The binder covers a surface of the Rhodobacterales phenylacetic acid degradation protein where an exposed strand edge runs beside a largely nonpolar helical patch. All structures and binding effects described here are inferred by computation, not observed.

Target sequence: MPTPISTAKRAQIEQSFAAQTMMTTMQAQINELAQGHCVLQCPIVESLRQQHGFGHAALTFALGDVAAGYACLSMIEDGMEVLTAEMKINLLSPCTGGPLRAVGKVVKAGRRLMITQAEVFAHQDGKEVLIALLQGTMVPVPGD

Starting binder: SNEQERILKAFFAIEKKYEISFEPKNDDGPVSITLRQDLDGKYVILTRIYKDDDGNIVTETYRYDYKDH

Folding the sequences together gives this model.
Amino acid sequence: MPTPISTAKRAQIEQSFAAQTMMTTMQAQINELAQGHCVLQCPIVESLRQQHGFGHAALTFALGDVAAGYACLSMIEDGMEVLTAEMKINLLSPCTGGPLRAVGKVVKAGRRLMITQAEVFAHQDGKEVLIALLQGTMVPVPGD
Amino acid sequence: SNEQERILKAFFAIEKKYEISFEPKNDDGPVSITLRQDLDGKYVILTRIYKDDDGNIVTETYRYDYKDH
């Protein structure tokens, strides 16, 4: 079982999430929050589909990156944000059907760098399918 | 902040500018994309590794400057 976060940290993250217009655009939702762990879900909204109707790779990347980012925020001091210094995605399969689910995790929490992983799942023929793997380096910075 | 919006715009802008698609092809296996972001907020670098129609492994790198679109 992932380690729980405090009620205060959860409220902070949920407020940050609700304030991001991109999360509204993606119709994203937080499914799970724990220390170093975040699960997000979103549909494939029409504006983020590629020309053949599948979810765009940018949507898959964004959902995974944000899941990793909130996994980081769950472990750092209030008033801090994280920036993505580097994020690699391996796109394994087309994003054929929604909803998408991203599982973000902190692998190592250093003072200046945090190392993350994420997995993104889509739905195909009524089953969840792993469509992407992400690994990233995140940098904690003071918030605005 | 709007970091996630900037990153999303970079993907779309690069696809439009260079007339490419970041999407994996079903029968050619996975596509690797690495994003490196300038931490001062000036630009992002995307590197794509994929298999082309001739079967060659191709590495391509793209720069997107946030202020220029």

The binder lays its first helix across target M22, A58 and F61, and pairs its first strand with the target strand from A85 to L91. Each round makes replacements in the baseline, the best binder so far.

Is I7E a predicted upgrade over the starting baseline for binding?

Result: No, it is a downgrade. In the binder's helix, I7 rests against target F61. Glutamate keeps that contact but brings a negative charge near target D65, so repulsion probably contributes to the loss.

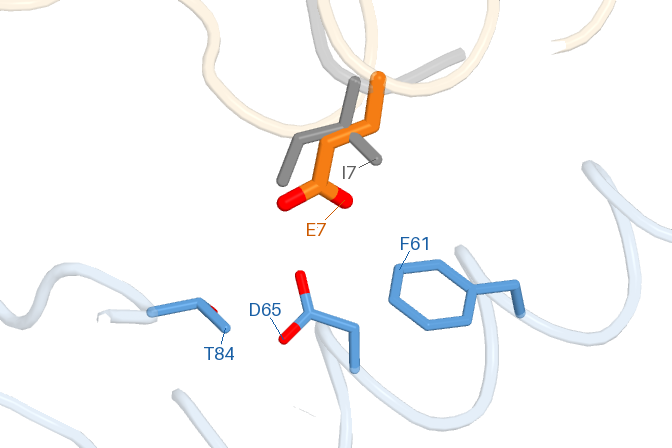
I7E near target F61, D65 and T84, with the old side chain gray, the new one orange and target residues blue. Throughout, dashed lines are the polar contacts of just the one model drawn; the discussion ignores those that don't recur across predictions.

Does I7G weaken or strengthen the modelled association with the target?

Result: It weakens it. Glycine has no side chain, and the contact with target F61 disappears. This position seems to need nonpolar bulk, although glycine may also loosen the helix.

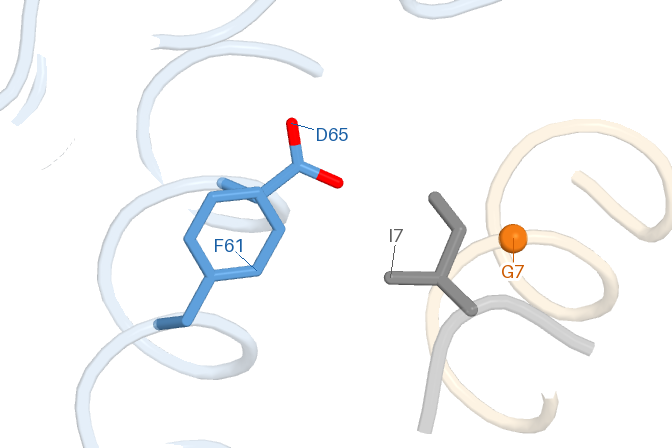
I7G beside target F61 and D65.

Would swapping the baseline for F11L improve predicted binding?

Result: No, it is a setback. Binder F11 reaches from the helix to target A58 and F61, while leucine meets only F61. The aromatic ring likely fills this space more completely.

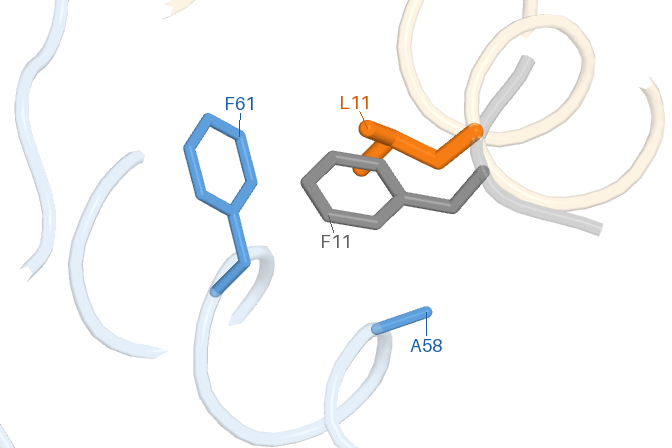
F11L with target A58 and F61.

Which direction does computed binding move with S32T?

Result: Upward, and S32T joins the baseline. Serine on the binder's strand only grazes target K88, I89 and N90. Threonine leans on K88 and hydrogen-bonds to N90. Its extra methyl group and its preference for strands may help hold the hydroxyl in place.

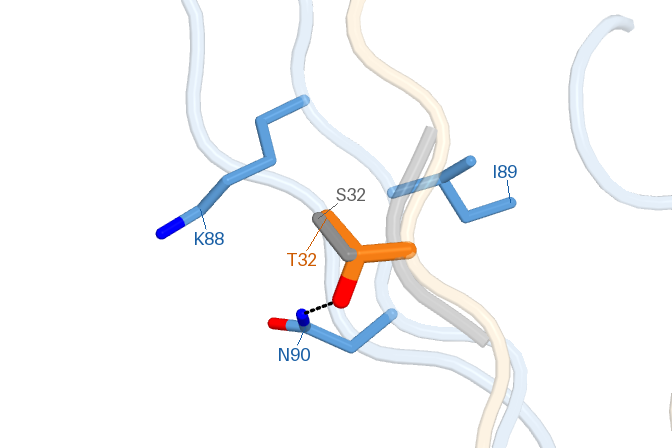
S32T facing target K88, I89 and N90.

Is E15L+T32S an upgrade over the baseline in modelled binding?

Result: No, it is a downgrade. Binder E15, in the helix, hydrogen-bonds to target H56, and leucine trades that bond for contact with target A58. T32S undoes the previous round's gain, so the cost of E15L alone is unknown.

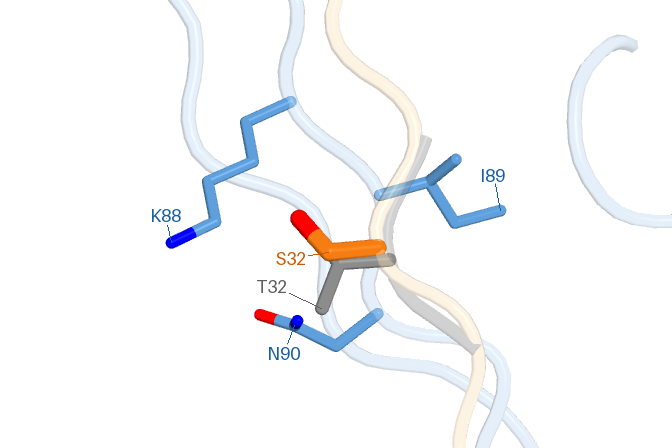
T32S opposite target K88, I89 and N90.

Does L39K weaken or strengthen the predicted association?

Result: It weakens it greatly. Binder L39 sits in a loop and nestles against target A85 and V139, whereas lysine finds no lasting contact. A charged tip appears ill suited to this nonpolar spot.

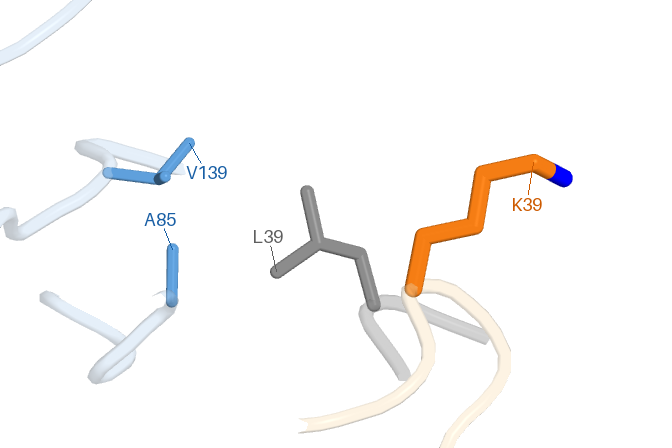
L39K near target A85 and V139.

Would adopting Q4W+T32S improve expected binding?

Result: No, it is a setback. In the binder's helix, tryptophan keeps glutamine's contacts with target D65 and V66, loses M22, and adds Q20 and Y70. Meanwhile T32S gives up the hydrogen bond to target N90. Whatever the large ring contributes, it does not make up for that reversal.

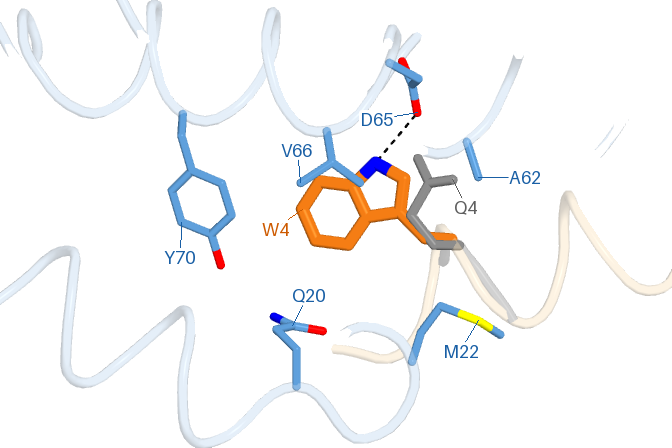
Q4W among target Q20, M22, D65, V66 and Y70.

Which way does predicted binding move with L35R?

Result: Sharply downward. Like leucine, arginine on the binder's strand touches target F61 and forms a backbone hydrogen bond with target M87, though binder Q37 loses its bond to target T84. The contacts change little for so large a drop, which may reflect the cost of burying a charge.

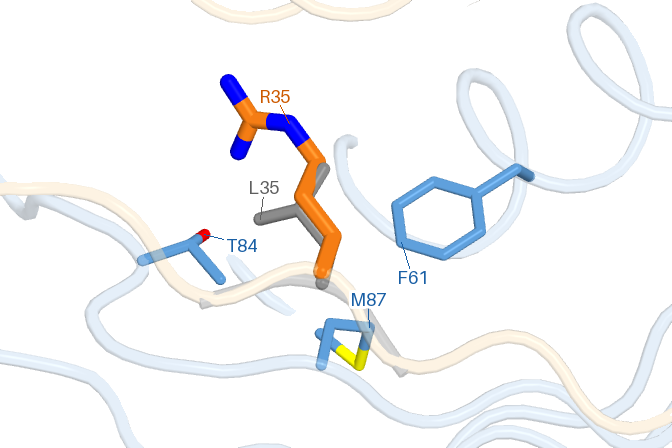
L35R with target F61, T84 and M87.

Is Q37N an upgrade for computed binding?

Result: No, it is a downgrade. This binder strand residue keeps its hydrogen bonds to the backbone of target T84 and A85, so its own contacts do not explain the loss. The shorter side chain may force a shift, since the binder's helix loses some packing against target M22 and L48.

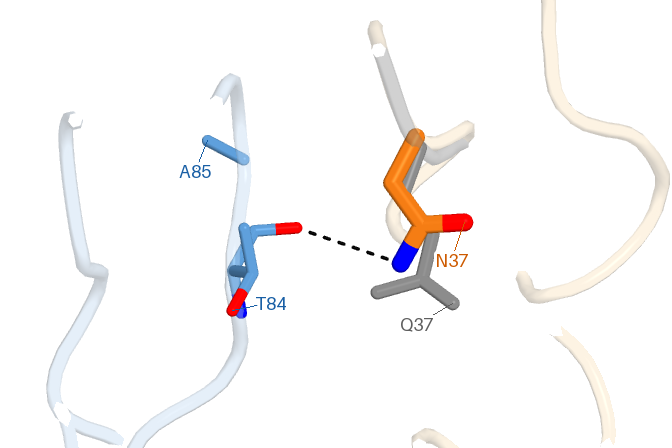
Q37N beside target T84 and A85.

Does I7R+I33R weaken or strengthen the modelled association?

Result: It weakens it severely, and the binder can no longer be placed reliably. In the baseline, binder I7 meets target F61, and binder I33, on the strand, meets target I89 and L91. Charge probably disrupts these nonpolar contacts, but neither replacement can be singled out.

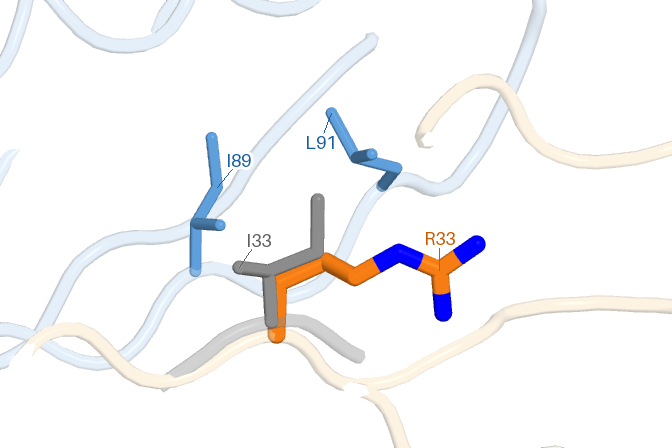
I33R near target I89 and L91.

Would trading the baseline for Q4F+R48L improve predicted binding?

Result: No, it is a setback. Phenylalanine touches target Q20 and V66 but cannot reproduce glutamine's hydrogen bond to target D65. Binder position 48, on the second strand, has no consistent target contact before or after. Either the lost bond or an effect on the binder's fold could be responsible.

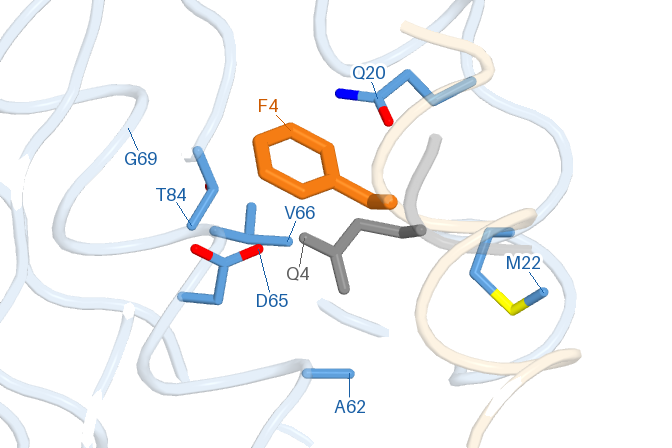
Q4F among target Q20, M22, D65 and V66.

Which direction does expected binding take with S1G+L35K?

Result: Steeply downward. The binder's first residue only brushes target Q20 in either form. Lysine keeps leucine's contacts with target F61 and M87, but binder Q37 again loses its bond to target T84. The resemblance to L35R points to charge at position 35 as the likelier cause.

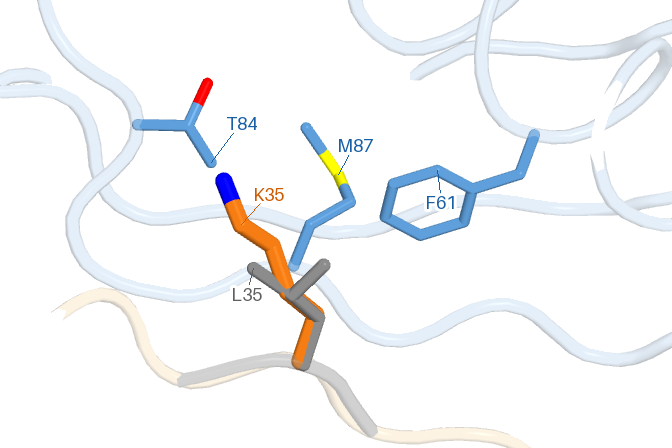
L35K with target F61, T84 and M87.

Is F22A+I33T a predicted upgrade over the baseline?

Result: No, it is a downgrade. In a binder loop, alanine settles against target A57, which phenylalanine only skimmed. On the strand, threonine stays paired with target I89 but loses isoleucine's contact with target L91. Reduced nonpolar packing is a plausible cause, though the two replacements are not tested separately.

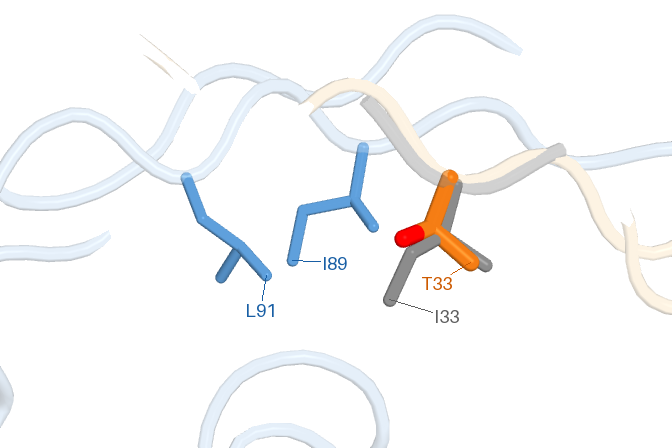
I33T facing target I89 and L91.

Does I7F+F22G weaken or strengthen the computed association?

Result: It strengthens it, and both replacements enter the baseline. Binder F7 keeps the contact with target F61 and extends to target T84, while binder L8 now meets F61 too. Binder G22, like the phenylalanine before it, hardly meets target A57 and L91. The new ring may fill the interface better, or glycine may relax the loop, so the credit belongs to the pair.

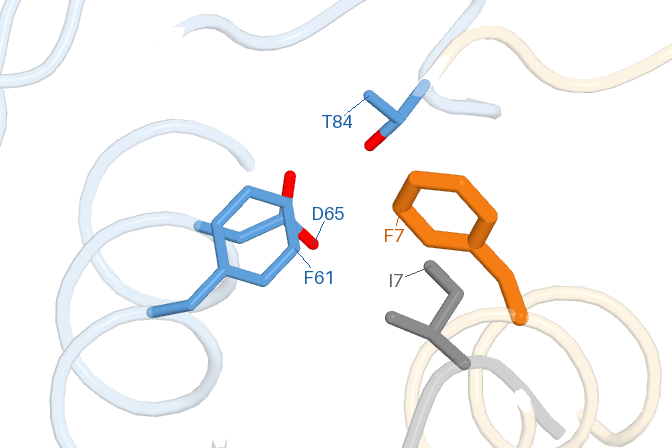
I7F beside target F61, D65 and T84.

Would switching to T34I improve modelled binding?

Result: No, it is a lateral change, and the baseline stands. Either side chain on the binder's strand lies against target E86 and K88. Both branch close to the backbone, so shape may matter more here than the hydroxyl.

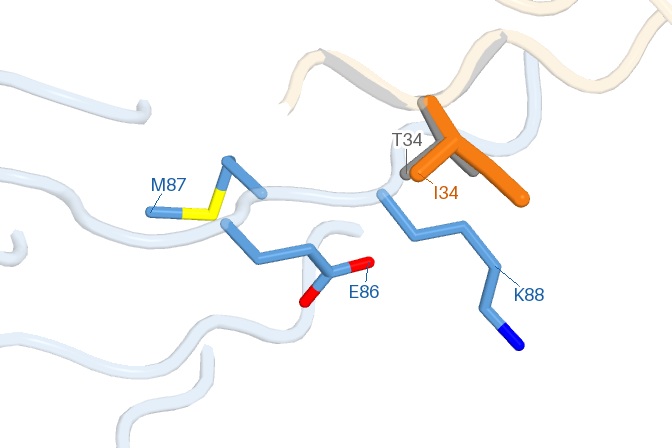
T34I opposite target E86, M87 and K88.

Where does predicted binding go with S21D+T34I?

Result: It stays essentially flat, and neither replacement is kept. Binder S21, in a loop, has no regular target contact, and aspartate only grazes target Q50. Binder I34 retains target K88 but loses E86, at no evident cost.

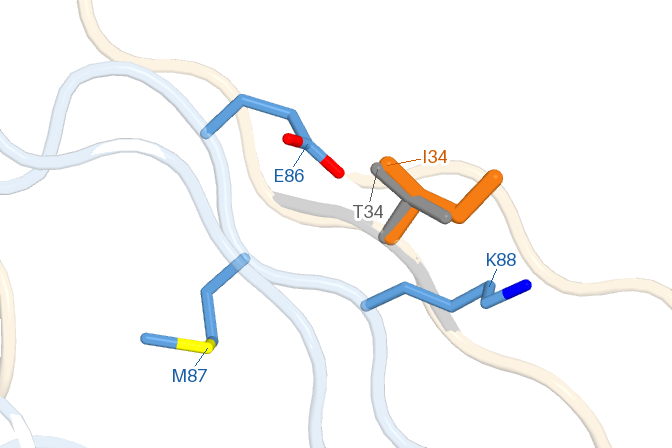
T34I alongside target E86, M87 and K88.

Is N2S+K16E an upgrade in expected binding?

Result: No, it is a sideways move and is not carried forward. Neither position in the binder's helix engages the target before or after, which probably explains why even a charge reversal is tolerated.

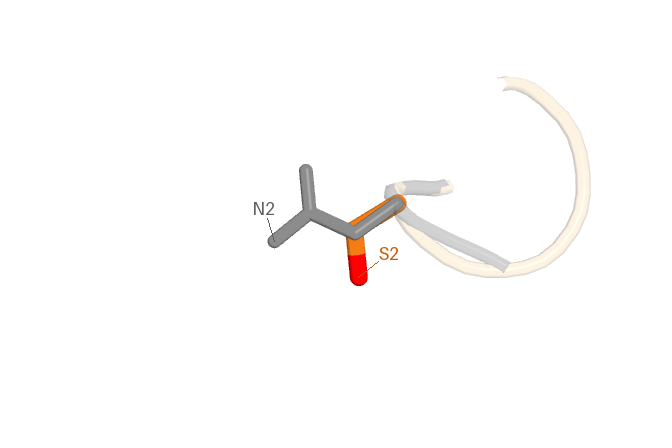
N2S, with no target residue near enough to draw.

Does L35K alone weaken or strengthen the predicted association?

Result: It weakens it drastically. Where leucine sat against target F61 and paired with target M87, lysine leaves no dependable model of the complex. This replacement is therefore enough for a large loss without S1G, consistent with a site that rejects positive charge.

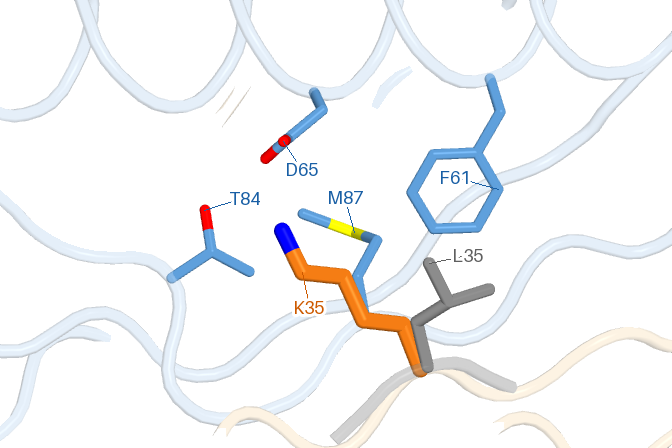
L35K near target F61, D65, T84 and M87.

Would exchanging the baseline for N2S+S21D improve computed binding?

Result: No, it is a lateral change. Binder position 2 still makes no lasting contact, and position 21 gains only a glancing touch on target Q50. Both seem too peripheral to matter much.

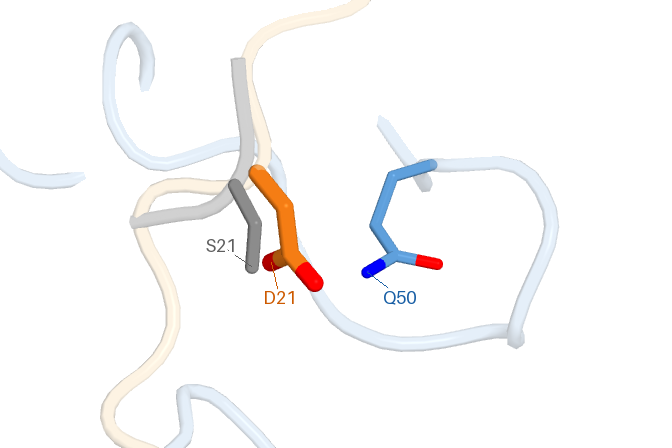
S21D beside target Q50.

The best design overall carries I7F+F22G+S32T and is predicted to bind better than the start.

Final binder: SNEQERFLKAFFAIEKKYEISGEPKNDDGPVTITLRQDLDGKYVILTRIYKDDDGNIVTETYRYDYKDH

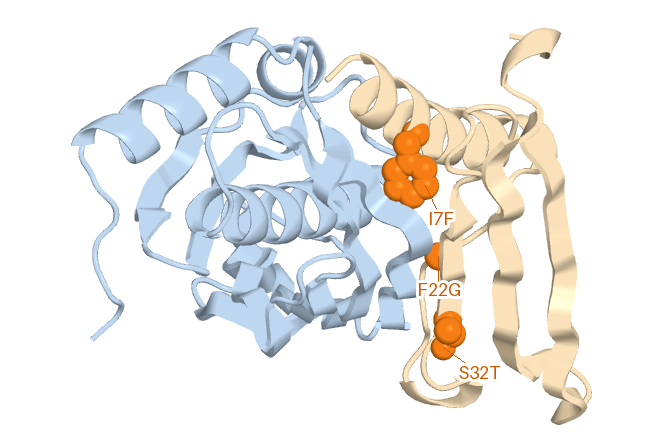
The final complex, with the target pale blue, the binder pale orange and side chains changed from the start as orange spheres.

For this target, the predictions favor nonpolar side chains around target F61: phenylalanines at binder positions 7 and 11, with leucines at 8 and 35. The evidence for binder F7 comes only in combination with G22. They also favor binder I33 against target I89 and L91, and binder L39 against target A85 and V139.

Backbone pairing through binder positions 31, 33, 35 and 37 holds the strand edge. Here the predictions prefer threonine to serine at 32, bonding to target N90, and glutamine to asparagine at 37. Binder Q4 and E15 supply hydrogen bonds to target D65 and H56, although no round isolates their value.

The replacements tried at binder positions 2, 16, 21 and 34 make little predicted difference. The changes to avoid are glutamate or glycine at 7, leucine at 11 and, above all, positive charge at 35 or 39. Polar or charged residues at 33 also look unfavorable, though they appear only alongside other replacements.